The target is an ArsR-family DNA-binding transcriptional regulator from Bacteroidota.

Target sequence: MQAKINNFSREQQTLSQFAKLISHPARIAIVQLLAEKKTCISGDISKEIPQLNRVTISQHLQELKNFGLIKGEIEGVKVNYCIDNEKLIEYQTLFHSFFKQIISNIQNHCC

Starting antibody Fv, with heavy (HC) and light (LC) chains each numbered sequentially: VH: QVQLVESGGGVVQPGRSLRLSCASSGFTFSDRGMHWVRQPPGKGLEWVAFISSDGSLKYYSDSVKGRFTISRDNSKNTVYLQMNSLRAEDTALYYCARYDSRGGSPTGLEYWGQGTLVTVSS VL: EIVLTQSPSSLSASVQDRVTITCRASQVISSYLAWFQQKPGKAPKLLIYAANKLQSGVPSRFRGSGSGTDFTLTISSLQPEDFATYYCQQSYLIMFTFGGGTKVDIK

A model of the two together, with the target as the first chain:
């Protein structure tokens, strides 16, 4: 973690990583599906996302878990876990602060 | 069982510095963000600072921004609050606290330490 | 910053009274609101989370309600041990701000 990390702030790096995670509509759909549950879910979600085959869904679930946005166990397309609410609130706060700062600065010198 | 133990409070003169520590046990510390909350004597609760689990995100209340620094050492299960340029209005009981959730529902700051008292006076 | 406005700031009540405390948020916070009880010399104790869910070990006379911006804590039959200060707290943004508190005193 040397000179290249110092080129950009931690906030800029975190924003970029989250944006990359949600840049695929399949991962957006999976997050929305998991968020509809009142509790942690278990079961096969491939029927809920018929646009994708089981291998592709499994890969997207692993990407979401590896990033830390969801927690629990993934076995192929079967899931036994929830969205990580602590991480979700952190990213919500980060985006809220980012846009607030941009809007404030534009009002000073915008054409 | 979750335990949070604050230490490092004391009596200091205005303009001086003090460092608070919060030692934790009973949970995977490296997975959790941590908060500092203060309460001036006879007054309400005031959120002070937050640090994310890996230290990558930090937030401060406007009343302490630029003077206080939150940090953590995950190898020691400890979160710190470095308080510089202390003022009389910083006099308070300082709590370390942790957020949680149940069944996908957030609990707010469910776990609290006992607090450590900081008194800033001449 | 999300500002939480509690009312009243204090009240006097008798044992067996029904007590209602309100908390209003400066923006929509969904159901991300908790209620705490604090007695002198003690850390705050969680009563209600997610606006309306009762914490384990908390008596059922405590009830939370509301969503969005307007929230209510109700104590249906006040007991001697309930004379304390009550706080709401939002968890919608990570800057977990508190309401100003409501002191419930014996009449």
């Amino acid at each position: 973690m040397q000179a290249k990390i110092n080129n950009f702030s931690r906030e800029q790096q975190t924003l970029s990583q989250f944006a990359k995670l949600i840049s695929h509509p399949a991962r957006i759909a999976i997050v929305q599906l998991l968020a509809e549950k009142k509790t942690c879910i278990s079961g096969d979600i491939s029927k809920e996302i018929p646009q994708l085959n089981r291998v592709t869904i499994s890969q997207h679930l692993q990407e979401l878990k590896n990033f830390g946005l969801i927690k629990g166990e993934i076995e192929g397309v079967k899931v036994n876990y929830c969205i990580d609410n602590e991480k979700l609130i952190e990213y919500q706060t980060l985006f809220h602060s980012f846009f607030k700062q941009i809007i404030s600065n534009i009002q000073n010198h915008c054409c | 069982q979750v335990q949070l133990v604050e230490s490092g409070g004391g009596v200091v003169q205005p303009g001086r510095s003090l460092r608070l520590s919060c030692a934790s046990s009973g949970f995977t510390f490296s997975d959790r963000g941590m908060h500092w909350v203060r309460q001036p004597p006879g007054k309400g609760l005031e959120w002070v600072a937050f640090i994310s689990s890996d230290g990558s995100l930090k937030y401060y209340s406007d009343s302490v921004k630029g003077r206080f620094t939150i940090s953590r050492d995950n190898s020691k299960n400890t979160v710190y609050l470095q308080m510089n340029s202390l003022r009389a209005e910083d006099t308070a009981l300082y709590y370390c606290a942790r957020y949680d959730s149940r069944g996908g529902s957030p609990t707010g700051l469910e776990y609290w330490g006992q607090g450590t008292l900081v008194t800033v006076s001449s | 910053e999300i500002v939480l406005t509690q009312s009243p700031s204090s009240l006097s009540a008798s044992v067996q009274d029904r007590v209602t405390i309100t908390c209003r948020a400066s923006q929509v916070i969904s159901s991300y609101l908790a209620w705490f009880q604090q007695k002198p010399g003690k850390a705050p104790k969680l009563l209600i989370y997610a606006a309306n869910k009762l914490q384990s070990g908390v008596p059922s006379r405590f009830r939370g309600s509301g969503s969005g911006t307007d929230f209510t804590l109700t104590i249906s039959s006040l007991q001697p041990e309930d004379f304390a200060t009550y706080y709401c707290q939002q968890s919608y943004l990570i800057m977990f701000t508190f309401g100003g508190g409501t002191k419930v005193d014996i009449k």

All structures and binding outcomes here are computed predictions of the interface, untested by experiment.

## Round 1

HC G104→S, in CDR-H3, is predicted to be advantageous and becomes the running best. Serine keeps the glycine's backbone hydrogen bond to target N85, and its hydroxyl adds one to the backbone of target I83. The HC S101 backbone also gains a bond to target K71. These links probably anchor the loop more firmly.

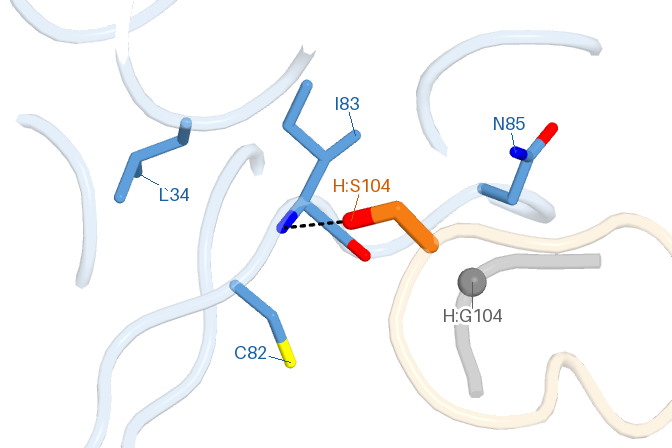
HC G104→S near target I83 and N85, with the old residue gray, the new one orange and target residues blue. Only one of the repeated predictions is pictured each time, with dashes for its possible hydrogen bonds; the text counts only contacts that most of the models share.

## Round 2

With HC S53→E + HC S56→Y + HC S101→D, computed binding goes down sharply, and the mutations are discarded. In the running best, HC S53 hydrogen-bonds to target K87, HC S56 grazes target R10, and HC S101 bonds to target K71 and rests against N85. The variant cannot be placed reliably on the target, so no contact identifies the cause.

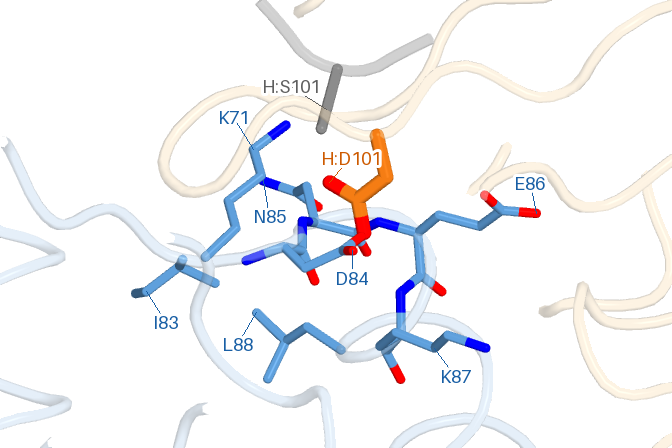
HC S101→D, superimposed on the earlier pose, near target K71, D84 and N85.

## Round 3

HC Y99→Q + HC S101→H + LC L93→T is expected to hurt badly and is dropped. Beforehand, HC Y99 lies against target N85, E86 and I89, HC S101 bonds to target K71, and LC L93 meets target T93 and H96. Losing the tyrosine ring and leucine surface could weaken packing, but without a dependable model of the complex this remains conjecture.

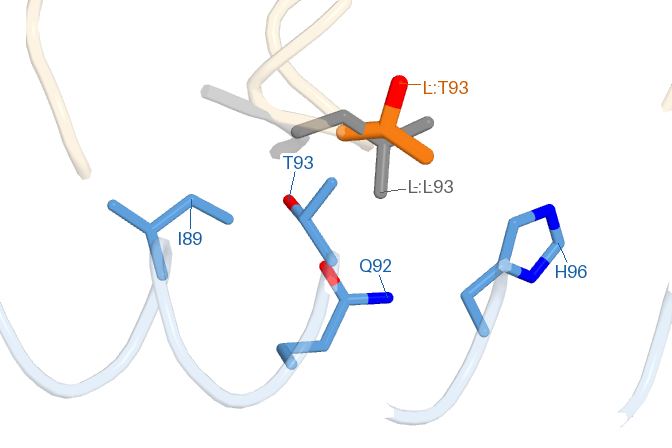
LC L93→T near target Q92, T93 and H96.

## Round 4

HC S105→L + LC L93→F + LC M95→L is predicted to bind better, and all three are carried forward. LC F93 keeps the contacts with target T93 and H96 and extends to Q92, plausibly because a ring covers more of this helix. LC L95 touches target T93 more lightly than methionine does, and HC L105 only skims target K38 and N85.

Elsewhere, the HC D31 backbone gains a bond to target K87 and HC S104 settles against target I83, although HC R32 nears the like-charged target K87. No mutation can be credited alone.

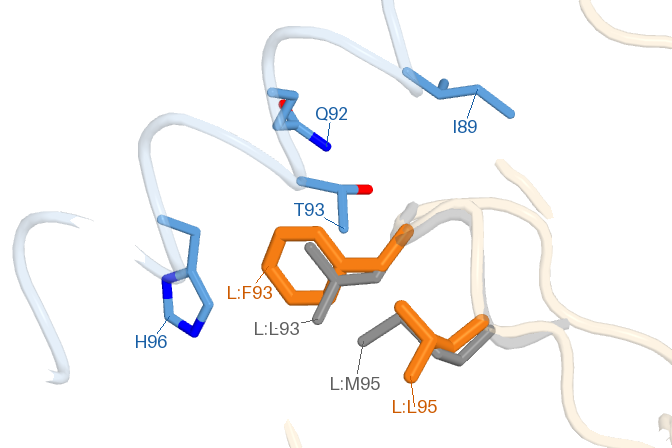
LC L93→F + LC M95→L near target I89, Q92, T93 and H96.

## Round 5

For HC S101→G + HC S104→R + LC F93→L, predicted affinity is lower, so the running best stands. HC G101 loses the hydrogen bonds to target K71. HC R104 reaches the backbone of target L34, K37 and K38 but gives up serine's hold on target I83, while LC L93 no longer covers target Q92. Salt bridges from HC R32 to target D84 and E86 also disappear. The new bonds apparently do not offset the combined losses.

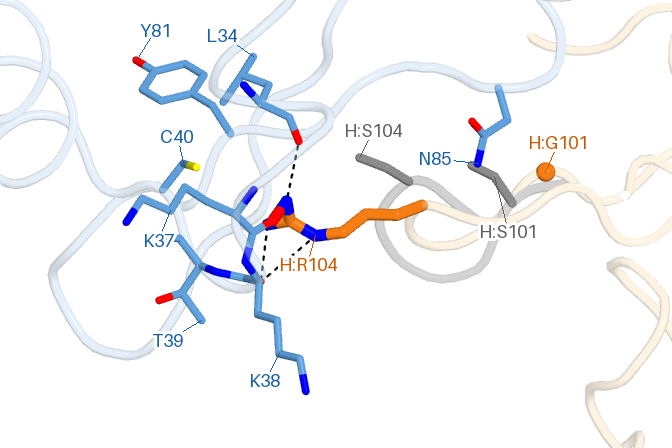
HC S104→R + HC S101→G near target L34, K37, K38 and N85.

## Round 6

HC F50→H + HC S53→D + LC S30→N is predicted to be tolerated, with no clear gain, and is not kept. HC F50 only rests against target E90, whereas histidine also hydrogen-bonds to it and touches target E86. HC D53 turns a faint contact with target K87 into a salt bridge, and LC position 30 remains unengaged.

HC H35 gains a bond to target E86, and HC L57 gains packing with target E90 and Y91. These additions may be cancelled by the loss of both HC R32 salt bridges and the HC D31 bond to target K87.

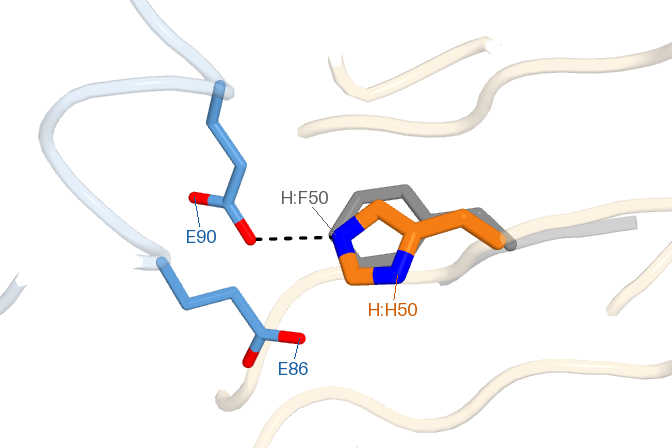
HC F50→H near target E86 and E90.

## Round 7

HC F50→L + HC S56→R + HC L57→F is predicted to be severely damaging and is rejected. In the running best, HC F50 contacts target E90, HC S56 brushes target R10 and T14, and HC L57 sits against target T14 and L94. Charge repulsion near target R10 or crowding by the new ring is conceivable, but no trustworthy binding geometry emerges to support either.

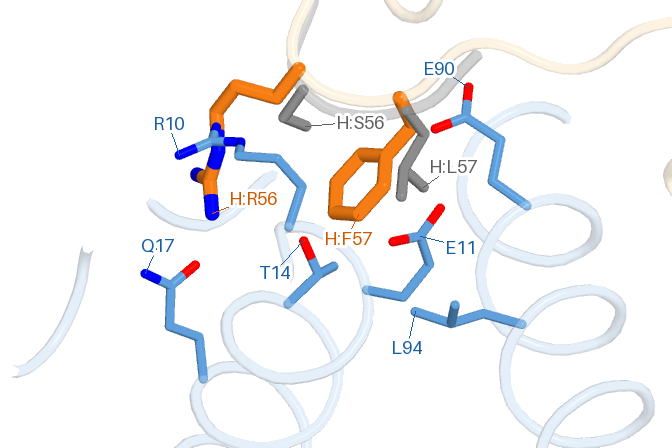
HC L57→F + HC S56→R, superimposed on the earlier pose, near target R10, T14 and L94.

## Round 8

After HC S53→Y + HC S101→D + HC S104→Y, computed binding goes down, and the set is left behind. HC Y53 makes fuller contact with target K87. HC D101 replaces hydrogen bonds to target K71 with a salt bridge, but also lies near the acidic target D84. HC Y104 leans on target K38 and T39 and releases I83. In addition, HC Y99 and LC Y32 lose their bonds to target N85. Repulsion and weaker anchoring along target residues 83–85 may both contribute.

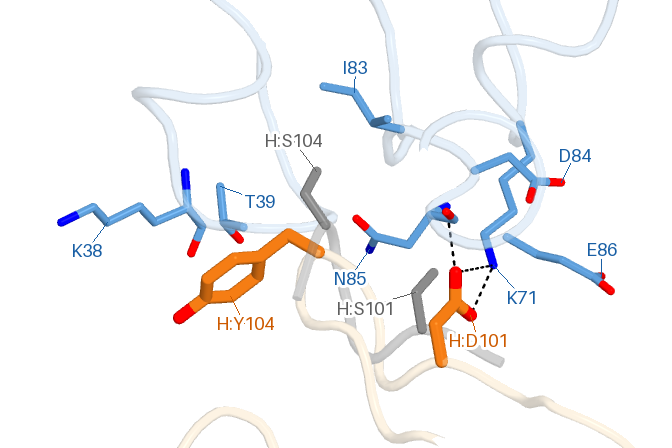
HC S104→Y + HC S101→D near target K38, T39, K71 and D84.

## Round 9

HC L57→V + HC R102→I + HC S104→D is predicted to bind far worse and is discarded. The shorter HC V57 keeps target T14 but loses the hydrophobic contact with target L94. HC D104 bonds to the backbone of target T39 and loses I83, while HC position 102 has no stable partner in either form. Hydrogen bonds from HC D31 to target K87 and HC Y99 to target N85 vanish too. Weakening two loops at once could explain the large drop.

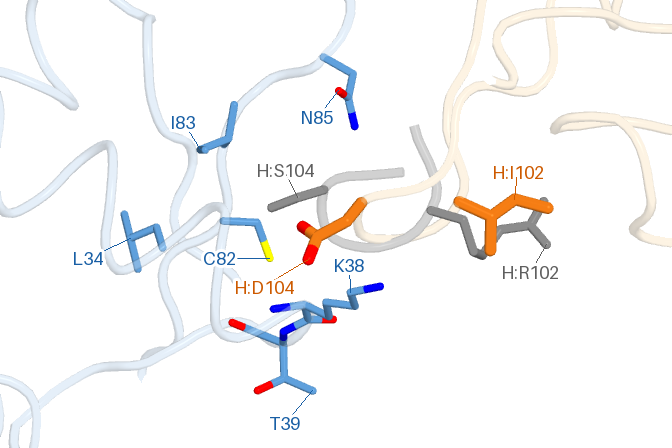
HC S104→D + HC R102→I near target K38, T39, I83 and N85.

## Round 10

LC N52→S leaves predicted affinity essentially unchanged and is not adopted. Neither residue at this CDR-L2 position makes lasting contact with the target, which fits a neutral exchange of small polar side chains.

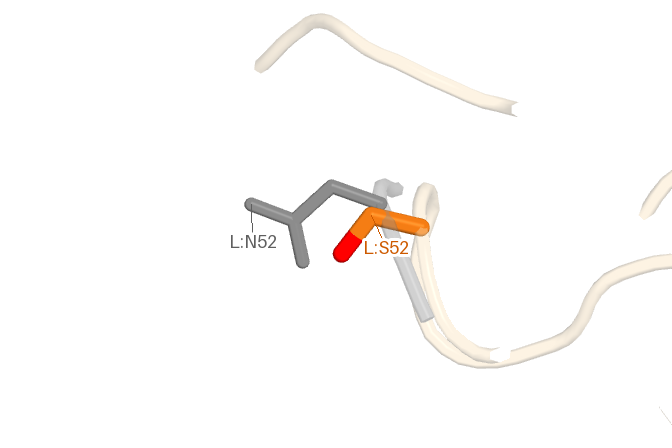
LC N52→S, with no target residue close enough to show.

## Round 11

HC E110→A is expected neither to help nor to hurt, and the running best is retained. Although in CDR-H3, this position has no steady partner before or after, so its charge seems dispensable for predicted binding. A new bond from the HC G55 backbone to target R10 brings no evident benefit.

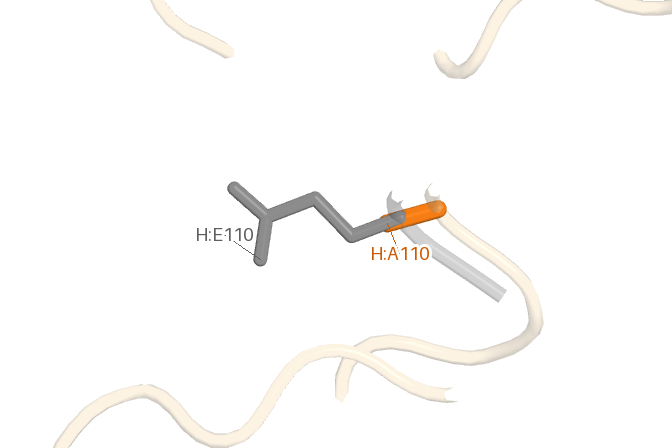
HC E110→A, with no target residue near enough to appear.

## Round 12

With HC F50→D + HC Y59→M + HC L105→I, predicted affinity is much lower, and none is kept. Before mutation, HC F50 meets target E90, HC Y59 meets target T93, and HC L105 lightly touches target K38 and N85. An aspartate facing target E86 and E90 would probably be repelled, but the variant's placement is too uncertain to confirm this.

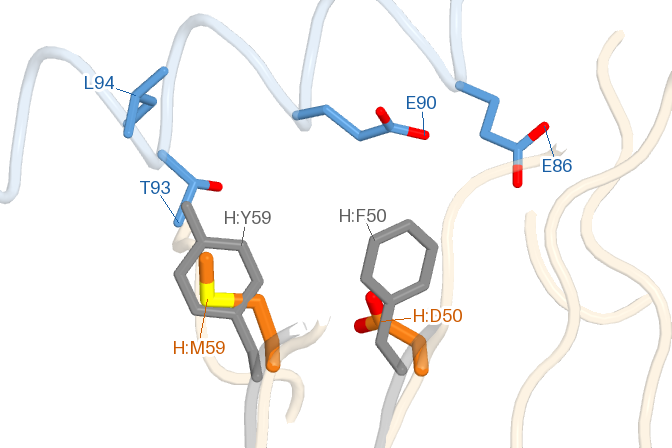
HC Y59→M + HC F50→D, superimposed on the earlier pose, near target E86, E90 and T93.

## Round 13

HC S56→N is predicted to be tolerated but no better, and is not carried forward. Serine only grazes target R10 and T14, while the longer asparagine lies against R10 and hydrogen-bonds to it. HC S101 also gains a bond to the target N85 backbone. Such polar contacts may do little more than replace bonds to water.

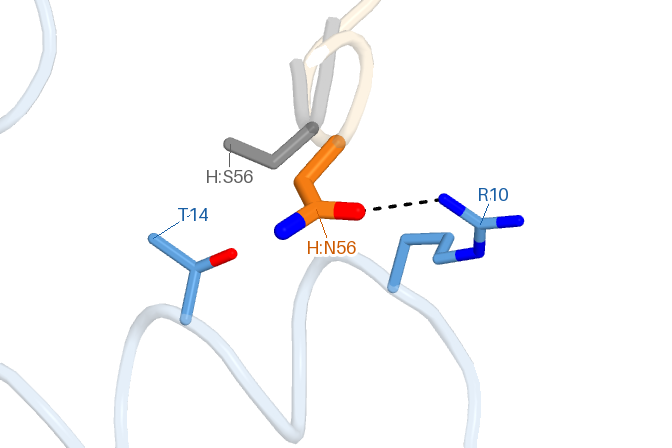
HC S56→N near target R10 and T14.

## Round 14

HC D31→K + HC F50→H + HC T107→G is expected to help and gives the new running best. As in round 6, HC H50 adds a hydrogen bond to target E90 and packing with E86, suggesting that a polar ring suits this acidic patch. HC H35 again bonds to target E86, and HC L57 reaches target E90 and Y91.

HC K31 loses the backbone bond to target K87. HC R32 loses its salt bridges but also escapes the like charge of target K87, and HC position 107 stays unengaged. Because histidine also appears in the neutral round 6, the gain can be assigned only to the combination.

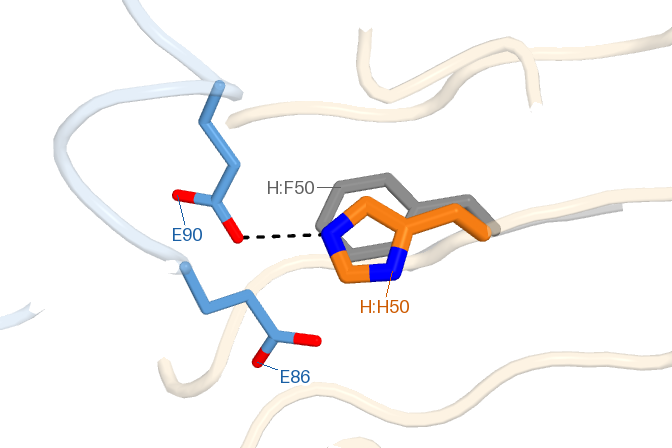
HC F50→H beside target E86 and E90.

## Round 15

HC S56→G + LC Y92→R + LC F96→R is predicted to bind worse and is rejected. HC position 56 remains marginal, and LC R92 bonds to target Q92 through its side chain instead of its backbone. LC R96 trades packing against target I89 for a salt bridge with target E86. Meanwhile, the HC G33 backbone loses its bond to target E86, and LC L95 loses its packing with target T93. The charge pair seems a poor substitute for these contacts.

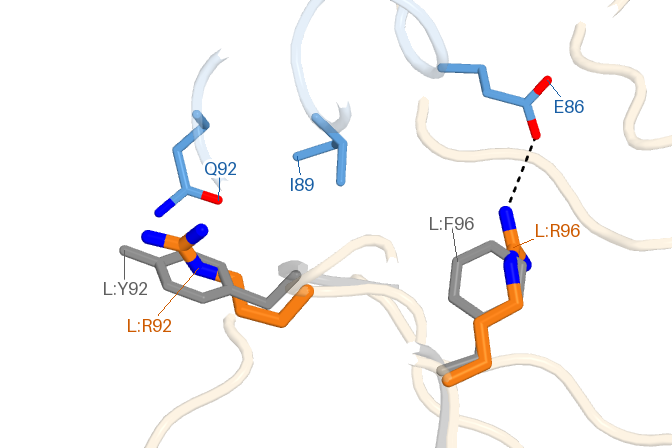
LC Y92→R + LC F96→R near target E86, I89 and Q92.

## Final design

The best design overall comes from round 14 and is predicted to bind far better than the start. It carries HC D31→K + HC F50→H + HC G104→S + HC S105→L + HC T107→G + LC L93→F + LC M95→L.

Final sequence: VH: QVQLVESGGGVVQPGRSLRLSCASSGFTFSKRGMHWVRQPPGKGLEWVAHISSDGSLKYYSDSVKGRFTISRDNSKNTVYLQMNSLRAEDTALYYCARYDSRGSLPGGLEYWGQGTLVTVSS VL: EIVLTQSPSSLSASVQDRVTITCRASQVISSYLAWFQQKPGKAPKLLIYAANKLQSGVPSRFRGSGSGTDFTLTISSLQPEDFATYYCQQSYFILFTFGGGTKVDIK

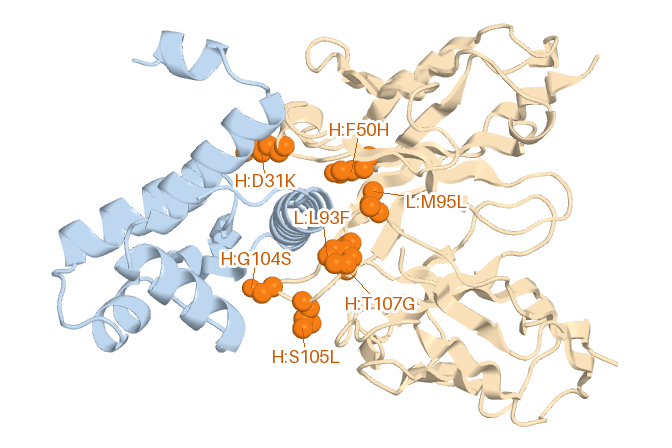
The final complex, with the target pale blue, the binder pale orange and side chains that differ from the start as orange spheres.

## What the target wants

The predictions favor a binder that follows the target helix from N85 to H96. Target E86 and E90 are matched by hydrogen-bonding groups from HC H35, HC H50 and the HC G33 backbone. Aromatic and aliphatic residues supply the packing: LC Y32, I94 and F96 on target I89; HC Y59 and LC F93, I94 and L95 around target T93; and HC L57 on target T14, Y91 and L94.

The only isolated gain is serine at HC 104, whose small hydroxyl reaches the target I83 backbone. Arginine, tyrosine and aspartate there all lose that contact. The predictions also caution against replacing HC S101, Y99 or L57, putting leucine or aspartate at HC 50, and placing arginine at LC 96, although each warning rests on combined mutations. They favor keeping existing packing and backbone bonds over adding salt bridges or peripheral contacts.